# Antibody Fv variants against a cupin type-2 domain-containing protein

The target was a bacterial cupin type-2 domain-containing protein.

Target sequence: MATAELVRWDTVPLETVNPMMQRRIITGELMTLARIWFKDGFLVPRHSHHNEQITQVVAGVMRFSFGADGADVRDVGPGEVVVIPANLPHEALCIGDVEEIDMWAPRRDDWLNKSDTYLRG

Starting Fv sequence: VH: EVQLVQSGAEVKKPGESLKISCKGSGYNSKDSSIGWVRQMPGKGLEWMGYIVPEYGIIRYSEKFKVQVTISADKSISTAYLQWSSLKASDTAMYYCAREPYTPRSRGQYDVWGQGTLVTVSS VL: DIVMTQTPLSLSVTPGQPASISCRSSQSLVYIGRFMRLHWYLQKPGQSPQLLIYEASNRASGVPDRFSGSGSGTDFTLKISRVEAEDVGVYYCMQTFSKPYTFGQGTKVEIK

Backbone model:
């Protein structure tokens, strides 16, 4: 029988993905939750994934471009949330140092097996 | 036409304050950062820092962090570089430059101001 | 800080001859496996710098095709296939991989 698991963020390993990006990742059976820190000027490269994504910005500003042509540009600042449908192409520029909380369903298996090469240099 | 127009040359004495300006036109200032670059007489280019005027986000090179203040007034599309107490070693040409600051376009200074010569002598 | 090293620092060229300028960074400028955060500028005598090449190899708008950029990682080259009188000035490479942004020392190009 499955049981609840209490996790403290300070016990979750801090991964330095590249010199401008760090994250802490909690993965359940169905979902991924992450806290992510970006340095000013970082570009999350254009990508898509089958996961629906919800992004809450805690600090700084994420300037997203959405869609195949990138014409839908939205700035997401502290206290704001963007819901990104599955398979919607997106990229984001960090204006200032950014902290965000992200959730995905289904879970990010590419992050579990380190196949997220679009983030790795 | 995309332009950055800087304030005129300044002749100052050590210890005086100074604020120079960089007014932009012909581009979407919301999607830009403005950088400041120093060129000492006969020397190369040195990046001093930048501002993203839309959000007031500022980053300094450590060399300049306590020596100058970068600011902007987005309502008039103008960035500023300011000294509270000039030194003779501040004698230089100062350029402002625009960096497109979007996911699709960034990293290069594609438009430069004409420069402001600052001369500080006793 | 990323150190940018240009060679040569000075270049004297007969009109119509090619010129080549090297720029080396103290660390890779390849951003996320695909972007070269390296740019080239020309400062003509008495003028502001102007963008020539962005992202290592892309000519800026209005830049003649005699200018070309190449390179990857830590080693970058600017080439002028045939130097003209209007090409005199100081050429700078600049990295925008990380802050602070840094320039090379400059390469002065003269006509002899």
């Amino acid at each position: 029988m499955a049981t609840a698991e209490l996790v403290r963020w300070d016990t979750v390993p801090l991964e330095t993905v590249n010199p401008m990006m760090q994250r802490r990742i909690i993965t359940g059976e169905l979902m991924t939750l992450a806290r992510i820190w970006f340095k000013d000027g970082f570009l999350v490269p254009r990508h898509s994934h089958h996961n629906e994504q919800i992004t809450q910005v805690v600090a700084g500003v994420m300037r997203f471009s959405f869609g195949a042509d990138g014409a839908d540009v939205r700035d997401v600042g502290p206290g704001e949330v963007v819901v990104i449908p599955a398979n919607l192409p997106h990229e984001a520029l960090c204006i200032g140092d950014v902290e965000e909380i992200d959730m995905w369903a289904p879970r990010r298996d590419d992050w579990l097996n380190k196949s997220d090469t679009y983030l790795r240099g | 036409e995309v332009q950055l127009v800087q304030s005129g040359a300044e002749v100052k004495k050590p210890g005086e304050s100074l604020k120079i300006s960089c007014k932009g036109s012909g581009y979407n200032s919301k999607d830009s950062s403005i950088g400041w670059v120093r060129q000492m007489p006969g020397k190369g280019l040195e990046w001093m820092g930048y501002i993203v005027p839309e959000y007031g986000i500022i980053r300094y090179s450590e060399k300049f962090k306590v020596q100058v203040t970068i600011s902007a007034d987005k309502s008039i599309s103008t960035a500023y570089l300011q000294w509270s107490s000039l030194k003779a070693s501040d004698t230089a040409m100062y350029y402002c430059a625009r960096e497109p600051y979007t996911p699709r376009s960034r990293g290069q200074y594609d438009v430069w101001g004409q420069g402001t010569l600052v001369t500080v002598s006793s | 800080d990323i150190v940018m090293t240009q060679t040569p620092l000075s270049l004297s060229v007969t009109p119509g001859q090619p010129a080549s300028i090297s720029c080396r960074s103290s660390q890779s400028l390849v951003y996320i496996g695909r972007f070269m955060r390296l740019h080239w500028y020309l400062q003509k005598p008495g003028q502001s710098p102007q963008l020539l090449i962005y992202e290592a190899s892309n000519r800026a708008s209005g830049v003649p095709d005699r200018f070309s950029g190449s390179g990857s990682g830590t080693d970058f080259t600017l080439k002028i296939s045939r130097v003209e009188a209007e090409d005199v000035g100081v050429y700078y490479c600049m990295q925008t991989f990380s802050k602070p942004y840094t320039f090379g020392q400059g390469t002065k190009v003269e006509i002899k």

All structures and effects on binding were predicted computationally rather than measured.

## Trial 1: H:Tyr55Arg

Arginine replaced H:Tyr55 in CDR-H2 (H: and L: mark the heavy and light chains, target residues have no prefix, and numbering is sequential along each chain). The tyrosine had rested against Val61 and Asp75 and hydrogen-bonded to the latter.

The variant came out behind in the prediction, and the starting design remained the parent sequence. The arginine could not be placed reliably. Although it might in principle pair with Asp75, its flexible, charged side chain was probably a poor substitute for a ring lying against Val61.

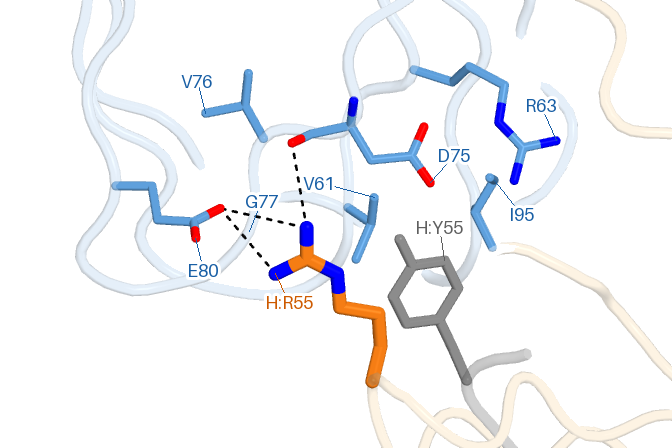
H:Tyr55Arg, with the old side chain in gray, the new one in orange and target residues, including Val61, Asp75 and Ile95, in blue. Only one of the repeated predictions is pictured each time, with dashes for its possible hydrogen bonds; the description keeps to bonds found in a majority of the models.

## Trial 2: H:Pro103Ser

H:Pro103 in CDR-H3, which contacted Arg63, Ser65, Glu91, Ala92 and Leu93, was changed to serine.

This replacement was predicted to diminish binding and was not kept. The modelled arrangement was too uncertain to assign contacts. A small polar side chain may have covered this patch of target strands less well, and removing proline may also have loosened the loop.

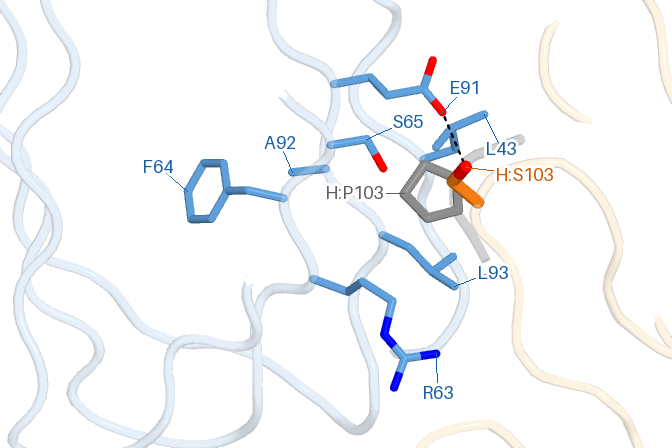
H:Pro103Ser beside target residues Arg63, Ser65, Glu91, Ala92 and Leu93.

## Trial 3: H:Pro103Phe

The same proline, lying against Arg63, Ser65 and the stretch from Glu91 to Leu93, was changed to phenylalanine.

The variant was predicted to bind more tightly and became the parent sequence. H:Phe103 retained the proline's partners and also reached Leu43, Phe64 and Val73. The broader nonpolar coverage apparently outweighed losses elsewhere: the H:Arg59 salt bridge to Asp40, the contact of H:Tyr101 with Leu93, and the H:Arg106 hydrogen bond to the Gly41 backbone.

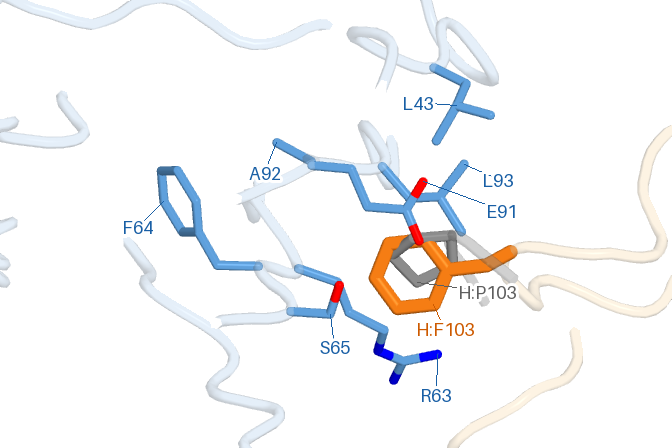
H:Pro103Phe among target residues Leu43, Arg63, Phe64, Ser65 and Leu93.

## Trial 4: H:Lys30Asp and H:Arg59Lys

Aspartate replaced H:Lys30 in CDR-H1, whose backbone hydrogen-bonded to Arg63. Lysine replaced H:Arg59 in CDR-H2, which formed a salt bridge with Asp97.

The pair was predicted to be tolerated without clear benefit, so the parent sequence was retained. Both interactions survived, consistent with a backbone bond needing no particular side chain and with lysine preserving the positive charge. H:Asp30 sat near the like-charged Asp75, while the H:Asp31 salt bridge to Arg63 and the L:Tyr31 hydrogen bond to the Gly41 backbone disappeared. The contacts did not explain why these changes cost so little.

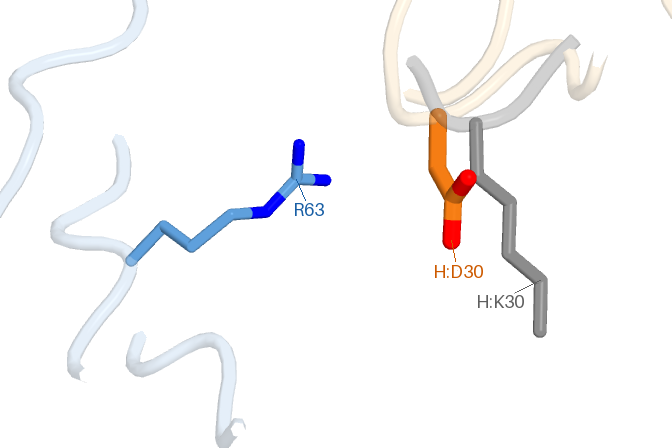
H:Lys30Asp next to target residue Arg63.

## Trial 5: H:Tyr101Phe and H:Phe103Arg

In CDR-H3, H:Tyr101 became phenylalanine and H:Phe103 became arginine. The tyrosine had touched Asp40 and Ile95, hydrogen-bonding to Asp40 and, through its backbone, to Arg63. H:Phe103 had covered the patch that includes Leu43, Arg63, Val73 and Leu93.

The combination was predicted to be severely damaging and was discarded. Neither new residue had a dependable modelled position. Plausibly, removing the hydroxyl cost the bond to Asp40, while arginine brought positive charge onto a partly nonpolar surface beside Arg63. The share of each replacement could not be separated.

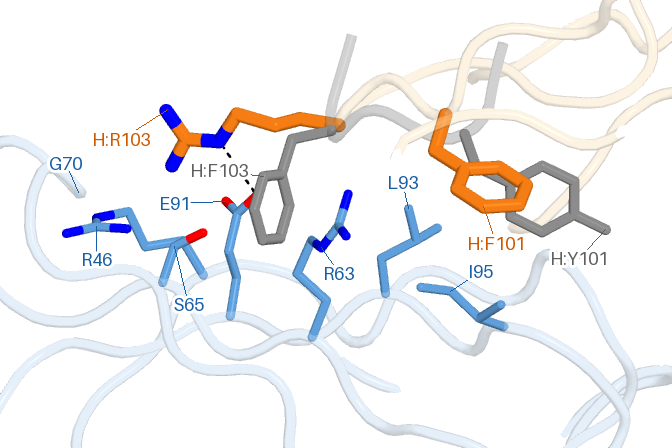
H:Tyr101Phe and H:Phe103Arg with target residues Arg63, Ser65, Glu91, Leu93 and Ile95.

## Trial 6: H:Lys30Trp and H:Arg106Tyr

H:Lys30, with its backbone bond to Arg63, was changed to tryptophan. H:Arg106 in CDR-H3, which leaned on Leu93, was changed to tyrosine.

Predicted binding was essentially unchanged, and neither replacement was carried forward. H:Trp30 kept the backbone bond, lay against Arg63, Val73 and Asp75, and hydrogen-bonded to Asp75. H:Tyr106 touched Gly41 instead of Leu93. H:Arg59 regained its salt bridge to Asp40, whereas H:Asp31 lost its bridge to Arg63. Gains and losses may have cancelled out.

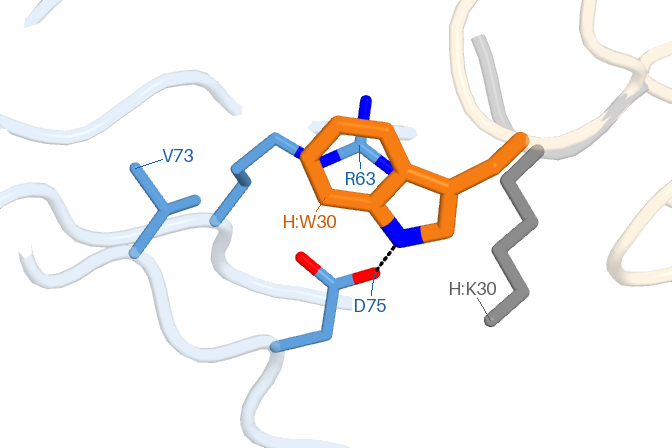
H:Lys30Trp near target residues Arg63, Val73 and Asp75.

## Trial 7: L:Tyr31Val and L:Met36His

In CDR-L1, valine replaced L:Tyr31 and histidine replaced L:Met36. The tyrosine had contacted Met20 and Phe42 and hydrogen-bonded to the backbones of Gly41 and Leu43. The methionine had no persistent target contact.

This variant outperformed the parent sequence in silico and took its place. L:Val31 still touched Met20 and Phe42 but lacked the hydrogen bonds, and L:His36 found no lasting partner on the target. The contacts therefore did not account for the gain. A compact nonpolar residue may fit better at L:31, or the histidine may have influenced loop shape.

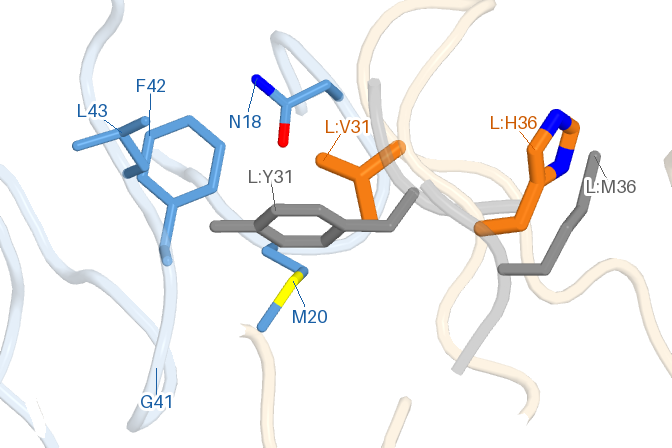
L:Tyr31Val and L:Met36His with target residues Asn18, Met20, Gly41, Phe42 and Leu43.

## Trial 8: L:Ile32Asn

Asparagine replaced L:Ile32, a CDR-L1 residue nestled against Phe42, Pro45 and Leu119.

The variant was predicted to bind more weakly and was set aside. L:Asn32 hydrogen-bonded to the Leu43 backbone, and H:Arg106 recovered its bond to the Gly41 backbone, but the isoleucine's packing was gone. The added polar interactions probably could not compensate for uncovering these hydrophobic target side chains.

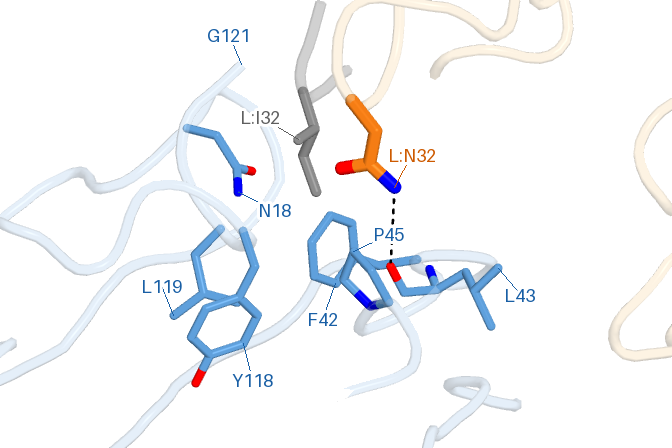
L:Ile32Asn beside target residues Phe42, Leu43, Pro45 and Leu119.

## Trial 9: L:Ile32Phe and L:Phe97Thr

L:Ile32, in contact with Phe42, Pro45 and Leu119, became phenylalanine. L:Phe97 in CDR-L3, which rested on Pro19, became threonine.

The pair came out far behind in the prediction and was dropped. L:Phe32 kept the isoleucine's partners and added Gly121, but neighbouring L:Val31 lost both Met20 and Phe42. L:Thr97 left Pro19 and only grazed Met20. The bulkier ring may have displaced CDR-L1, and threonine may have been too small to cover Pro19; either or both could have caused the decline.

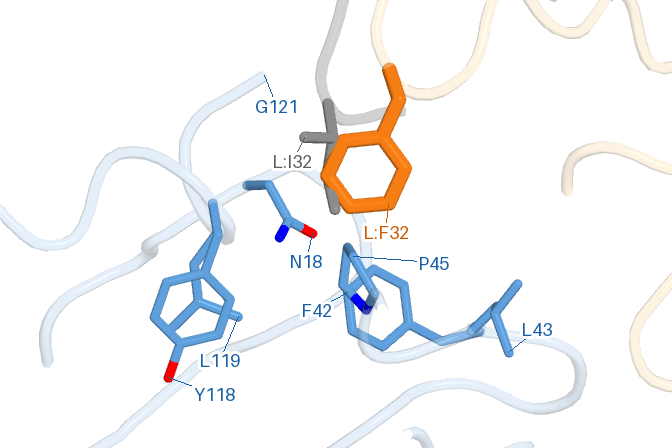
L:Ile32Phe with target residues Phe42, Pro45, Leu119 and Gly121.

## Trial 10: H:Lys30Arg and L:Val31Ile

Arginine replaced H:Lys30, which bonded to Arg63 through its backbone, and isoleucine replaced L:Val31, which touched Met20 and Phe42.

The prediction put this variant about level with the parent sequence, which was retained. H:Arg30 kept the backbone bond and formed a salt bridge with Asp75, perhaps offset by its proximity to the positively charged Arg63. L:Ile31 had the same partners as valine, while L:Ile32 exchanged Leu119 for Asn18.

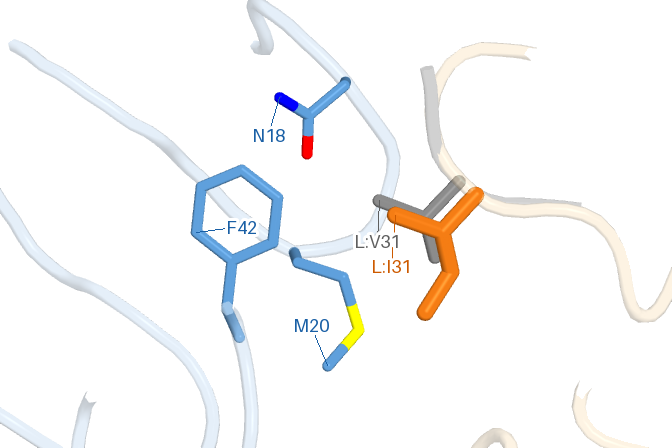
L:Val31Ile near target residues Asn18, Met20 and Phe42.

## Trial 11: H:Tyr55Ile

H:Tyr55 was changed to isoleucine. In the parent sequence it lay against Val61, Asp75 and Ile95 and hydrogen-bonded to Asp75.

The replacement was predicted to diminish binding sharply and was not adopted. H:Ile55 still reached Val61 and Ile95 but no longer engaged Asp75. H:Ile57 lost Gly96, and H:Tyr101 lost its backbone bond to Arg63. H:Tyr101 gained a bond to the Gly41 backbone, and L:Lys99 gained packing against Asp40. Together with trial 1, this suggested that neither positive charge nor hydrophobicity alone could stand in for tyrosine's ring and hydroxyl.

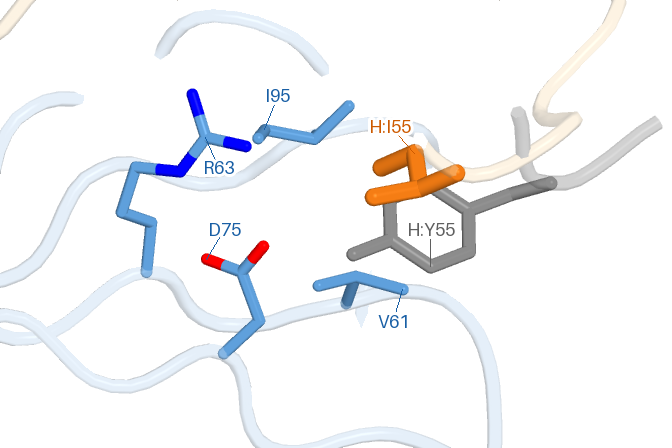
H:Tyr55Ile among target residues Val61, Arg63, Asp75 and Ile95.

## Trial 12: L:Arg37Tyr

Tyrosine replaced L:Arg37 in CDR-L1, which hydrogen-bonded to the Gly41 backbone.

The change was predicted to boost binding and entered the parent sequence. L:Tyr37 preserved the hydrogen bond and added contact with Met20. Nearby, L:Val31 and L:Ile32 both reached Asn18, and L:Ile32 gained Arg120 while losing Phe42. Tyrosine probably suited this site because it could satisfy the backbone while offering an aromatic surface to the methionine.

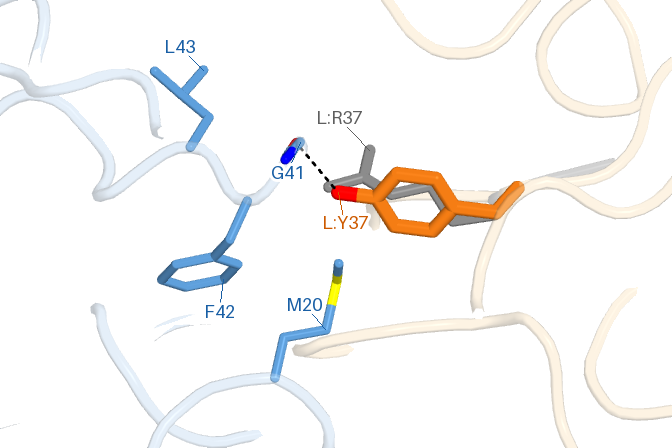
L:Arg37Tyr beside target residues Met20, Gly41, Phe42 and Leu43.

## Trial 13: H:Tyr50Asn and L:Tyr37Leu

H:Tyr50 in CDR-H2, a hydrogen-bond partner of Asp40, became asparagine. L:Tyr37, which engaged Met20 and the Gly41 backbone, became leucine.

The variant underperformed in silico, so both tyrosines stayed. Neither new side chain maintained contact with the target, probably because both were too short. L:Phe35 also lost Phe42 and Pro45, L:Ile32 traded Arg120 for Phe42, and H:Tyr101 gained a bond to the Gly41 backbone. The cost could not be assigned to either replacement alone.

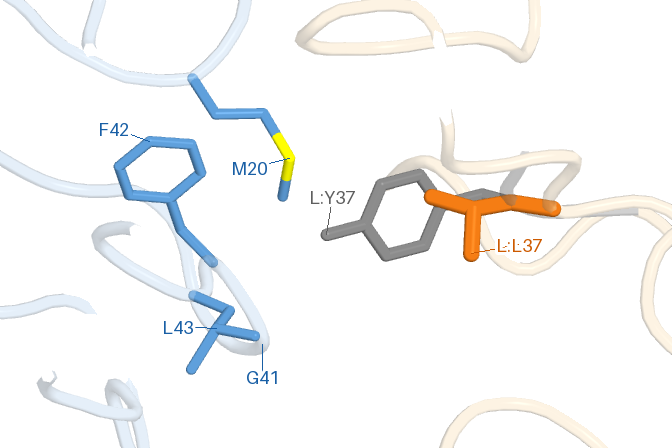
L:Tyr37Leu with target residues Met20, Gly41, Phe42 and Leu43.

## Trial 14: H:Glu99Arg and L:Lys99Arg

Arginine replaced both H:Glu99 in CDR-H3 and L:Lys99 in CDR-L3. The glutamate had no stable target contact, whereas the lysine lay against Asp40 and formed a salt bridge with it.

The pair was predicted to be advantageous and was carried forward. H:Arg99 took over the bridge to Asp40, and L:Arg99 paired with Asp97, which H:Arg59 released. L:Tyr101 gained a hydrogen bond to Asp40, L:Ile32 picked up Phe42 and Gly121, and L:Phe35 lost Phe42. Exchanging a negative charge for a positive one near these aspartates likely improved charge complementarity, although neither replacement was tested alone.

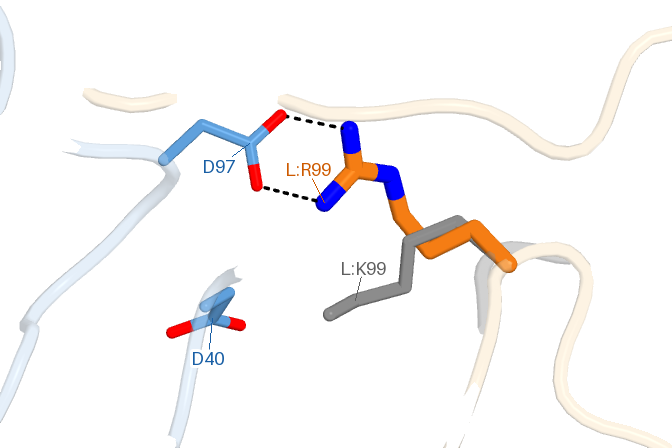
L:Lys99Arg near target residues Asp40 and Asp97.

## Trial 15: L:Val31Thr and L:Gly33Asn

In CDR-L1, threonine replaced L:Val31, which contacted Asn18, Met20 and Phe42. Asparagine replaced L:Gly33, which only brushed Gly121.

Weaker binding was predicted, and the parent sequence was kept. L:Thr31 retained only Met20, while L:Asn33 touched Pro45. Threonine resembles valine in shape, so its hydroxyl may have been unsuited to the surface beside Phe42. Losing glycine's backbone freedom could also have contributed.

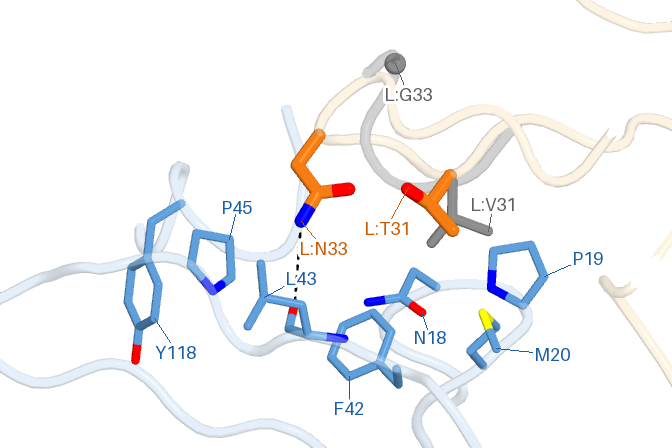
L:Val31Thr and L:Gly33Asn with target residues Asn18, Met20, Phe42 and Pro45.

## The resulting design

The best design overall carried H:Glu99Arg, H:Pro103Phe, L:Tyr31Val, L:Met36His, L:Arg37Tyr and L:Lys99Arg. It came out far ahead of the starting design in the prediction, with a confidently modelled interface.

Final Fv sequence: VH: EVQLVQSGAEVKKPGESLKISCKGSGYNSKDSSIGWVRQMPGKGLEWMGYIVPEYGIIRYSEKFKVQVTISADKSISTAYLQWSSLKASDTAMYYCARRPYTFRSRGQYDVWGQGTLVTVSS VL: DIVMTQTPLSLSVTPGQPASISCRSSQSLVVIGRFHYLHWYLQKPGQSPQLLIYEASNRASGVPDRFSGSGSGTDFTLKISRVEAEDVGVYYCMQTFSRPYTFGQGTKVEIK

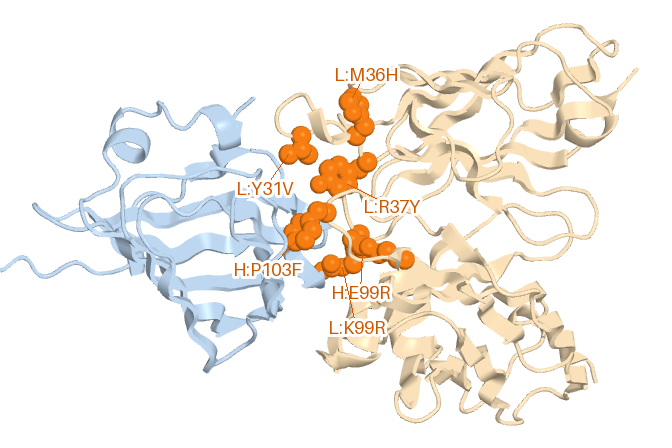
The whole final complex, with the target in pale blue, the binder in pale orange and side chains that differ from the start as orange spheres.

## What the predictions favored

On the target's strands, the predictions favored aromatic heavy-chain residues: phenylalanine at H:103, spanning Leu43, Val73 and Leu93, and tyrosine at H:55, covering Val61 and bonding to Asp75. H:Val52, H:Ile57 and H:Tyr101 supplied packing around Ile95. Near Asp40 and Asp97, the preferred arrangement combined arginines at H:99 and L:99 with hydrogen bonds from tyrosines at H:50, H:101 and L:101.

Around Met20, Phe42 and Pro45, the predictions favored aliphatic light-chain residues, namely valine or isoleucine at L:31 and isoleucine at L:32, together with tyrosine at L:37. H:30, which bonded through its backbone, accepted varied side chains without evident gain.

The predictions argued against serine at H:103, arginine or isoleucine at H:55, and asparagine at L:32. On the less direct evidence of paired replacements, they also disfavored arginine at H:103, loss of the H:Tyr101 hydroxyl, extra bulk at L:32, small polar residues at L:31 and L:33, and shorter side chains in place of the rings at H:50, L:37 and L:97.